# Mutating a minibinder against a Vibrio pectenicida DUF3283 family protein

Target, the DUF3283 family protein or one domain of it: MSINLSTLPAKEKNKIEFDKQASFLVWKMRESKTGSEGIAQCAEKIRDPDERNAFLESVAKYKRTMGVA

Starting binder: SNLNITVDYIFEGLRKLFKKIIPPETADSIIERLKNIGVGGISDSFIDQLFKIVEEKKDKLTEEEVDDLKQDLFMLKILKEEQ

Folding the sequences together gives this model.
């Protein structure tokens, strides 16, 4: 049974997008493609403090699971 | 639960972007197959096949769209392993 995505608040959709971006940015760091500047650049663009904090929490989570300092 | 919402969001994002690079009916069929299997049952080889399609067809997409597709597929790998 599928969830009706049309009723999902925009803030929750944004947090999912930022979780995706966080995982990809950390993966790129692990593969030696970027340093931390990509993460800082993405965080600067997120104006909502709750969304920005969710992004940074996601980054910290993926750093732990992928073994990135 | 946040997991079900996230998975559905990823599947619909994949559907939208795959429709730009493969026949829409095929894209719909892949997504319905993924939904029926569930994220925990998706094989690594199937996800890798989807990555290969993205690489083969990336000239039909912007760099942003390619990145978004790769992010979605990578997120499936992560969510599947968390099961």
């Amino acid at each position: 049974m599928s969830i009706n995505l049309s009723t999902l608040p925009a803030k929750e959709k944004n947090k999912i997008e930022f979780d995706k971006q966080a995982s990809f940015l950390v993966w790129k760091m692990r593969e030696s493609k970027t340093g931390s500047e990509g993460i800082a650049q993405c965080a600067e663009k997120i104006r909502d403090p709750d969304e920005r904090n969710a992004f940074l929490e996601s980054v910290a989570k993926y750093k732990r699971t992928m073994g990135v300092a | 639960s946040n997991l079900n919402i996230t998975v559905d969001y990823i599947f619909e994002g994949l559907r939208k972007l795959f429709k730009k690079i493969i026949p829409p009916e095929t894209a719909d069929s892949i997504i319905e197959r993924l939904k029926n299997i569930g994220v925990g049952g998706i094989s690594d080889s199937f996800i890798d096949q989807l990555f290969k399609i993205v690489e083969e067809k990336k000239d039909k997409l912007t760099e942003e769209e390619v990145d978004d597709l790769k992010q979605d597929l990578f997120m499936l790998k992560i969510l599947k392993e968390e099961q």

All structures and binding outcomes here come from computation, not from experiments.

## Mutant 1

What does Y9I + Q71W do to the starting binder?

Result: Predicted affinity is about unchanged, so the start remains the current lead. The pose shifts. Binder position 9 trades target K13, I16 and E17 for K20, while W71 extends beyond target F24 to K20, S23 and W27, hydrogen-bonding to S23. Gains and losses may cancel.

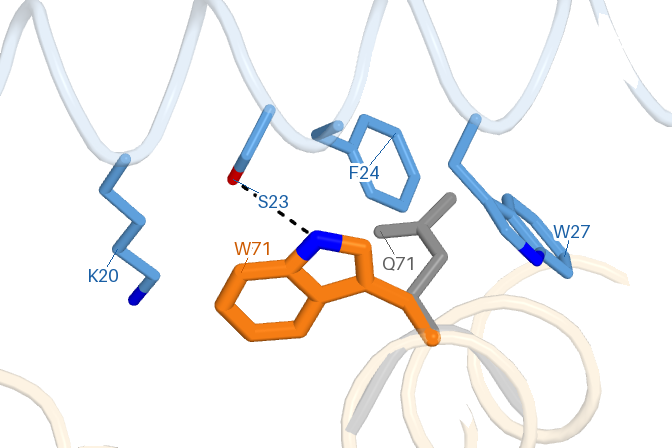
Q71W (old side chain gray, new orange) beside target K20, S23, F24 and W27 (blue), with the old binder laid onto the new pose. Dashes in these pictures mark polar contacts in a single prediction; the text follows the consensus of the predictions, so the two can differ.

## Mutant 2

How does N4M + Y9W fare in helix 1?

Result: The mutant is predicted to bind worse. Binder N4 has no stable contact to lose, but Y9 hydrogen-bonds to target E17, which tryptophan may be unable to reproduce. The mutant cannot be placed reliably.

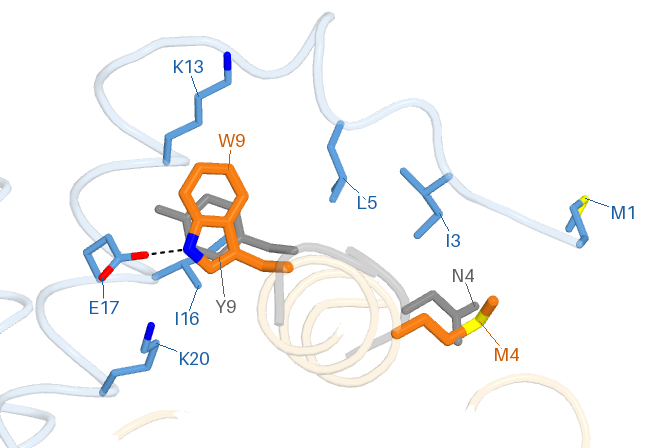
N4M and Y9W near target I3, K13, I16 and E17.

## Mutant 3

What about I5L + Y9N?

Result: Predicted affinity is much lower. Binder I5 normally rests on target I3 and L8. Leucine branches differently and asparagine is much shorter than tyrosine, so either could loosen helix 1, though the pose is uncertain.

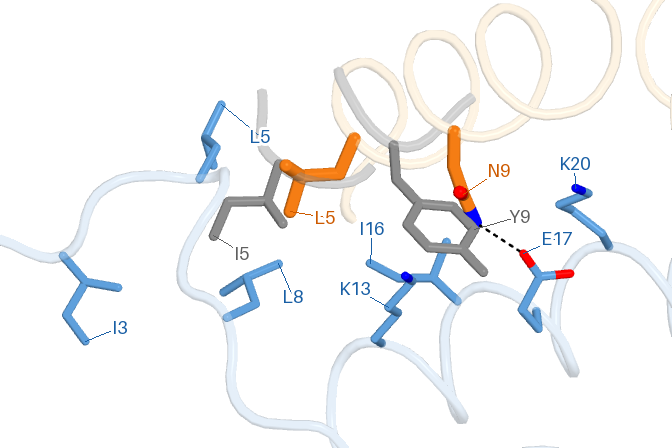
I5L and Y9N near target I3, L8, I16 and E17.

## Mutant 4

What follows from D8F + F74Y?

Result: The pair is predicted to be very harmful, and no dependable pose emerges. Phenylalanine cannot keep binder D8's hydrogen bond to the target I3 backbone. Tyrosine adds a hydroxyl where binder F74 meets target S23, W27 and M66, a largely nonpolar patch.

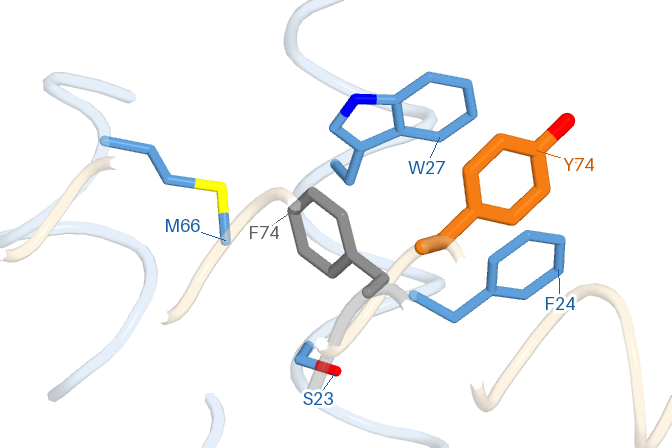
F74Y beside target S23, F24, W27 and M66.

## Mutant 5

How does helix 4 respond to D67Y + D72W?

Result: This mutant is far inferior by the score. Binder D67 has no lasting contact, whereas D72 forms a salt bridge with target K20. Added bulk may crowd the interface, but the model is too uncertain to tell.

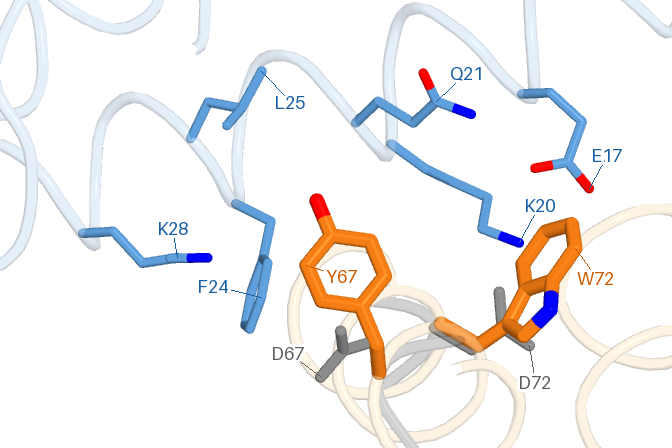
D67Y and D72W, overlaid on the earlier pose, near target K20, Q21 and F24.

## Mutant 6

What is the effect of E12M + Q71N?

Result: Predicted affinity decreases sharply, leaving the binder's position unresolved. In the current lead, binder E12 lies against target L5 and Q71 against target F24. The shorter asparagine may fall short of that ring.

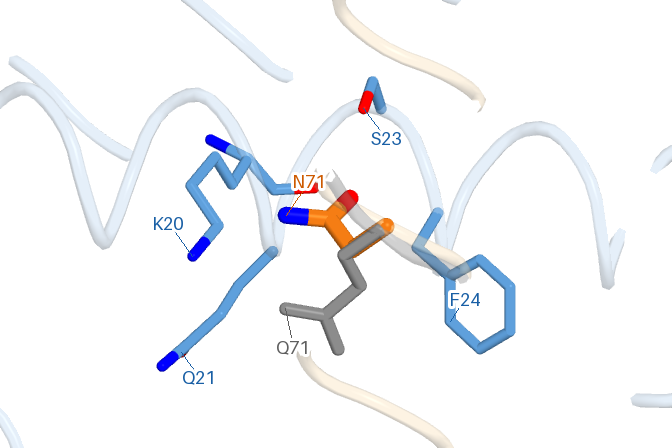
Q71N, overlaid on the earlier pose, near target K20 and F24.

## Mutant 7

How does Y9F + Q71L compare?

Result: It is predicted to bind much worse, with no trustworthy pose. Phenylalanine lacks the hydroxyl that binder Y9 offers target E17, and leucine removes an amide beside target F24. Mutant 1 gives up that hydroxyl without a net cost, so its loss may not be the whole explanation.

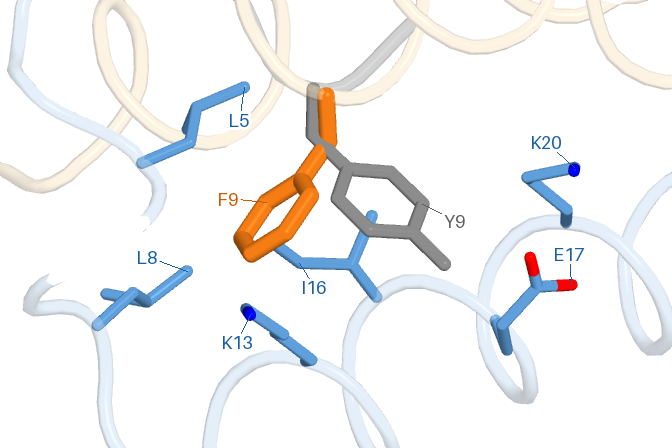
Y9F, overlaid on the earlier pose, near target K13, I16 and E17.

## Mutant 8

What happens with F74M + M75L?

Result: Predicted affinity is lower, and the docking is unclear. Binder M75 normally touches target K20, while F74 leans on target W27. A flexible methionine may cover that aromatic surface less well than a flat ring.

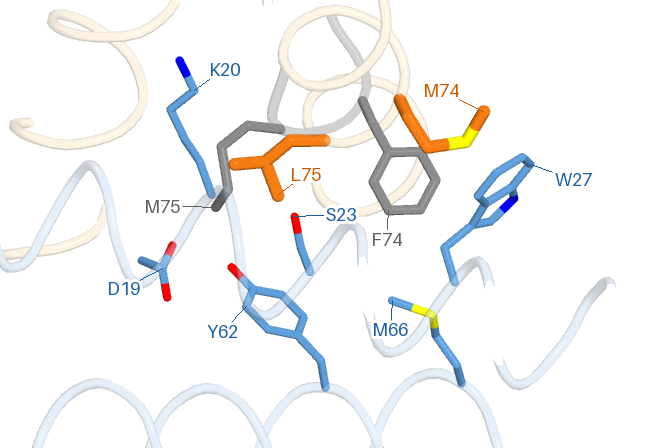
F74M and M75L near target K20, W27 and M66.

## Mutant 9

What does Y9N + F74L do?

Result: The combination is predicted to be harmful. It removes the binder rings facing target I16 and W27, plausibly shrinking the buried surface on both helices. The model settles on no clear pose.

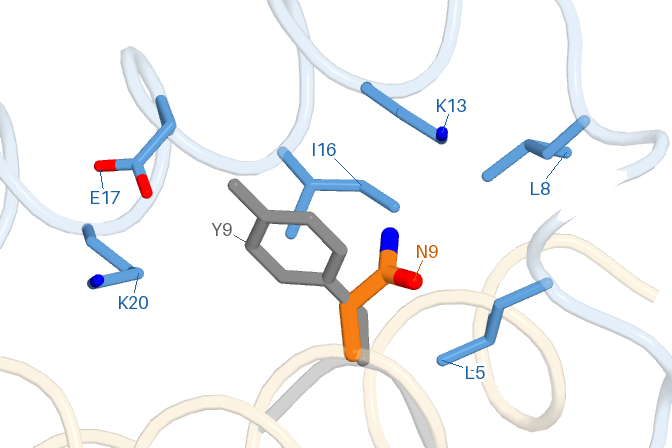
Y9N, overlaid on the earlier pose, near target K13, I16 and E17.

## Mutant 10

How does helix 1 take T6N + E12H?

Result: The mutant is predicted to bind far worse and lacks a credible pose. Binder T6 only grazes target I16, and E12 touches target L5. These modest contacts do not explain so large a drop.

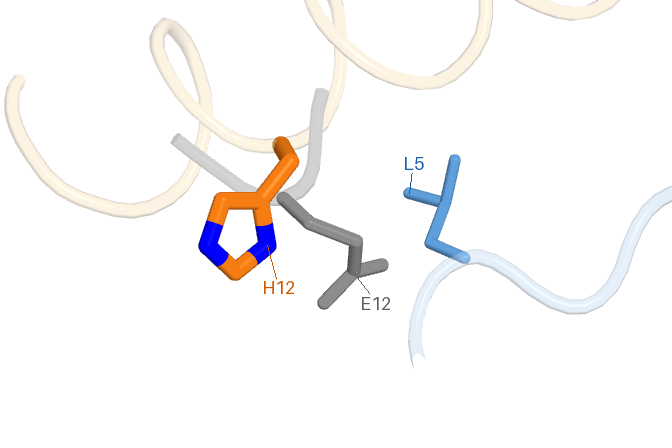
E12H beside target L5.

## Mutant 11

What comes of I5N + Y9E?

Result: Predicted affinity decreases greatly. The new arrangement is uncertain, but the old one would put a polar amide against target I3 and L8 and a negative charge near target E17. Both seem poor matches.

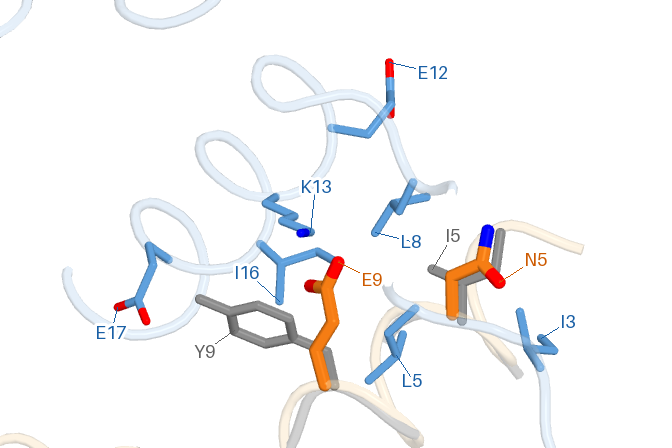
I5N and Y9E, overlaid on the earlier pose, near target I3, L8 and E17.

## Mutant 12

What does D68N + M75Y change?

Result: The mutant is predicted to bind far better and becomes the current lead. Binder N68 gives up a salt bridge with target K20 but removes a like charge near target E17. Binder Y75 keeps contact with target K20, and both packs against and hydrogen-bonds to target D19. Relieved repulsion and the tyrosine's reach may each help, though neither is tested alone.

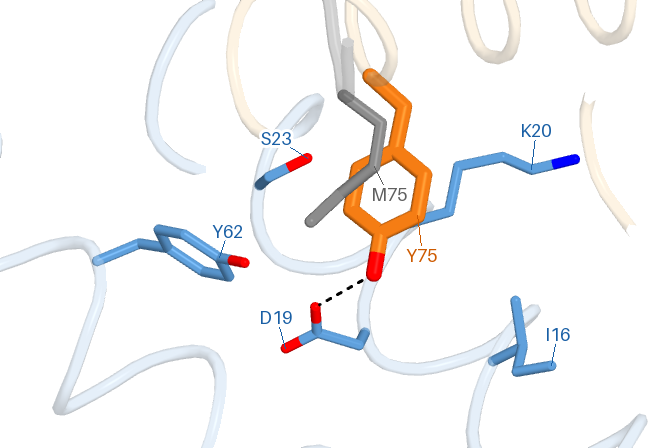
M75Y beside target D19 and K20.

## Mutant 13

What does D8S + D72S do to the current lead?

Result: Predicted affinity increases, and this mutant takes over as the current lead, keeping N68 and Y75. Binder S8 retains target I3 but loses L5, and S72 replaces a salt bridge to target K20 with a hydrogen bond. Contacts alone do not explain the gain; serine may cost less to bury than aspartate.

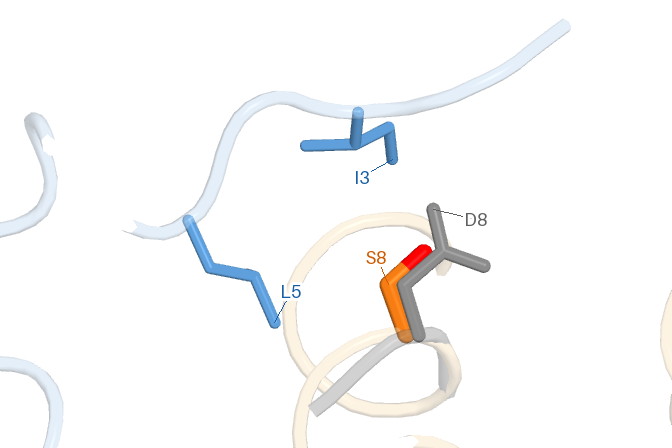
D8S beside target I3 and L5.

## Mutant 14

How does S72Q + Y75E perform?

Result: It is predicted to be very harmful, and the pose becomes unreliable. Glutamine lengthens the binder side chain that hydrogen-bonds to target K20. Glutamate replaces the binder ring beside target D19 with a charge that probably repels it.

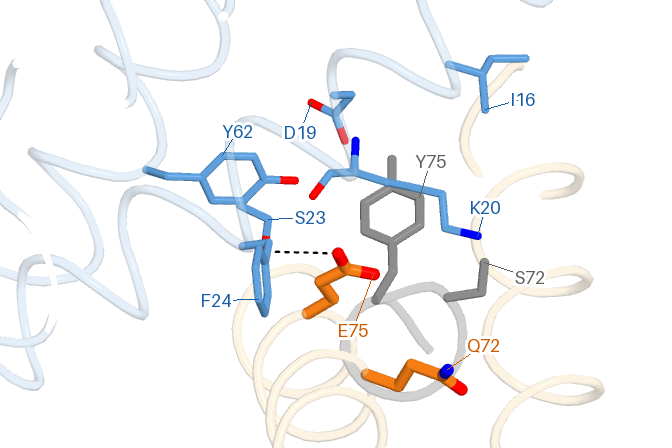
S72Q and Y75E near target D19 and K20.

## Mutant 15

What about N4K + S8L?

Result: The pair is predicted to be harmless but no better, so the current lead stays. Binder K4, like N4, just brushes target I3. Binder L8 keeps target I3 and adds L5, a reasonable hydrophobic match that brings no net gain.

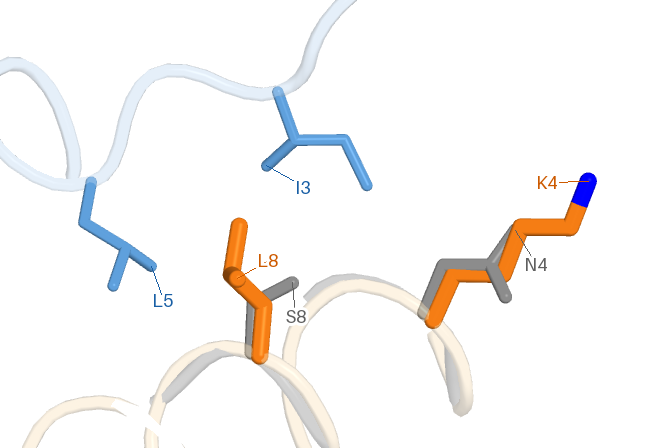
N4K and S8L beside target I3 and L5.

## Mutant 16

What does I78M + E82V do late in helix 4?

Result: This mutant is inferior by the score. Binder M78 keeps target Y62 and adds M66, but position 82 loses its faint touch on target Y62, and binder F74 loses target S23. Methionine may disturb neighboring packing.

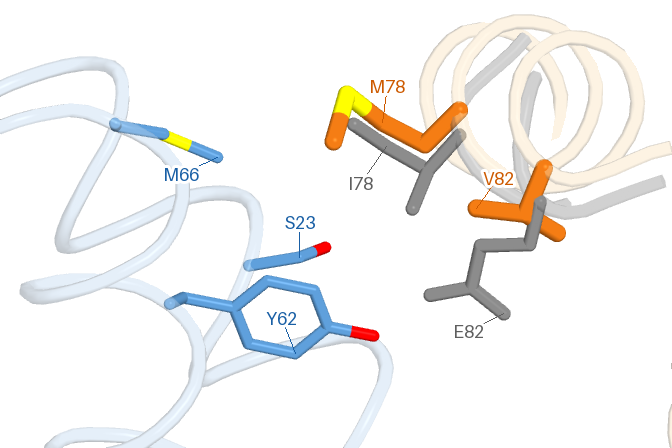
I78M and E82V near target S23, Y62 and M66.

## Mutant 17

How does Q71F + Y75L fare?

Result: Predicted affinity is much lower. The binder adopts another pose, with F71 on target S23, F24 and W27 instead of K20 and F24. Binder L75 loses target D19 and K20 and only skims M66. The new aromatic packing apparently cannot offset these losses.

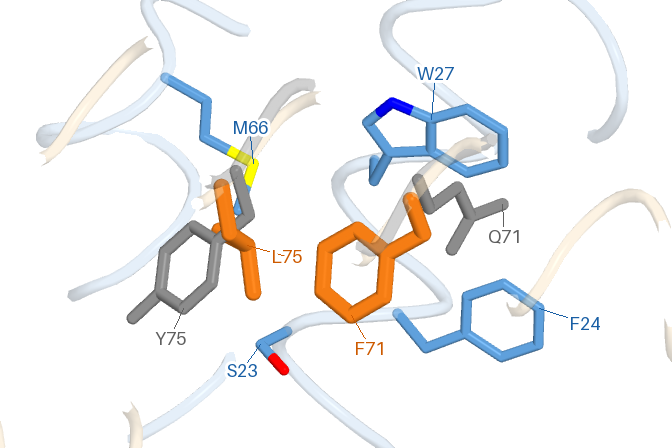
Q71F and Y75L near target S23, F24, W27 and M66, with the old binder laid onto the new pose.

## The final design

Mutant 13 is the best overall, carrying D8S + D68N + D72S + M75Y. It is predicted to bind far better than the start, with a confidently modelled interface.

Final binder: SNLNITVSYIFEGLRKLFKKIIPPETADSIIERLKNIGVGGISDSFIDQLFKIVEEKKDKLTEEEVDNLKQSLFYLKILKEEQ

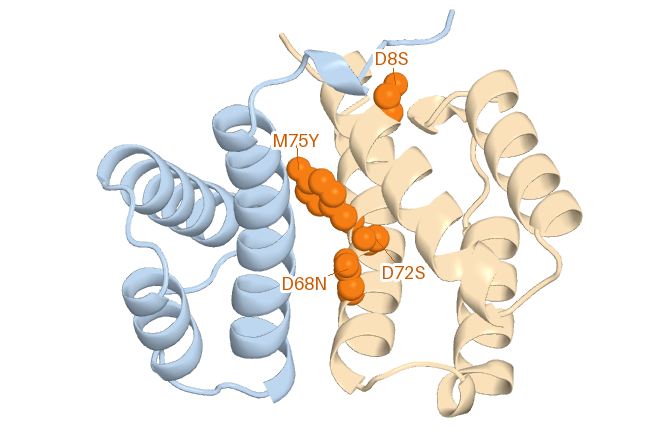
The final complex, with the target pale blue, the binder pale orange and the mutated side chains as orange spheres.

## What this target wants

On binder helix 1, the predictions favor hydrophobic I5 against target I3 and L8, and Y9 across target K13, I16 and E17, hydrogen-bonding to E17. Binder E12 is best left on target L5, while position 8 accepts serine or leucine.

On helix 4, they favor aromatic F74 against target S23, F24 and W27, Y75 hydrogen-bonding to target D19, and I78 on target Y62. Around target K20, the preferred binder residues are neutral and polar: N68 and S72 hydrogen-bond to it, and Q71 lies against it and target F24.

The predictions discourage acidic side chains facing target E17 or D19, larger residues at binder position 72, and replacing the binder's rings at 9, 74 or 75, although Y9I is tolerated alongside Q71W. Because every mutant carries paired mutations, these preferences remain inferences about individual positions.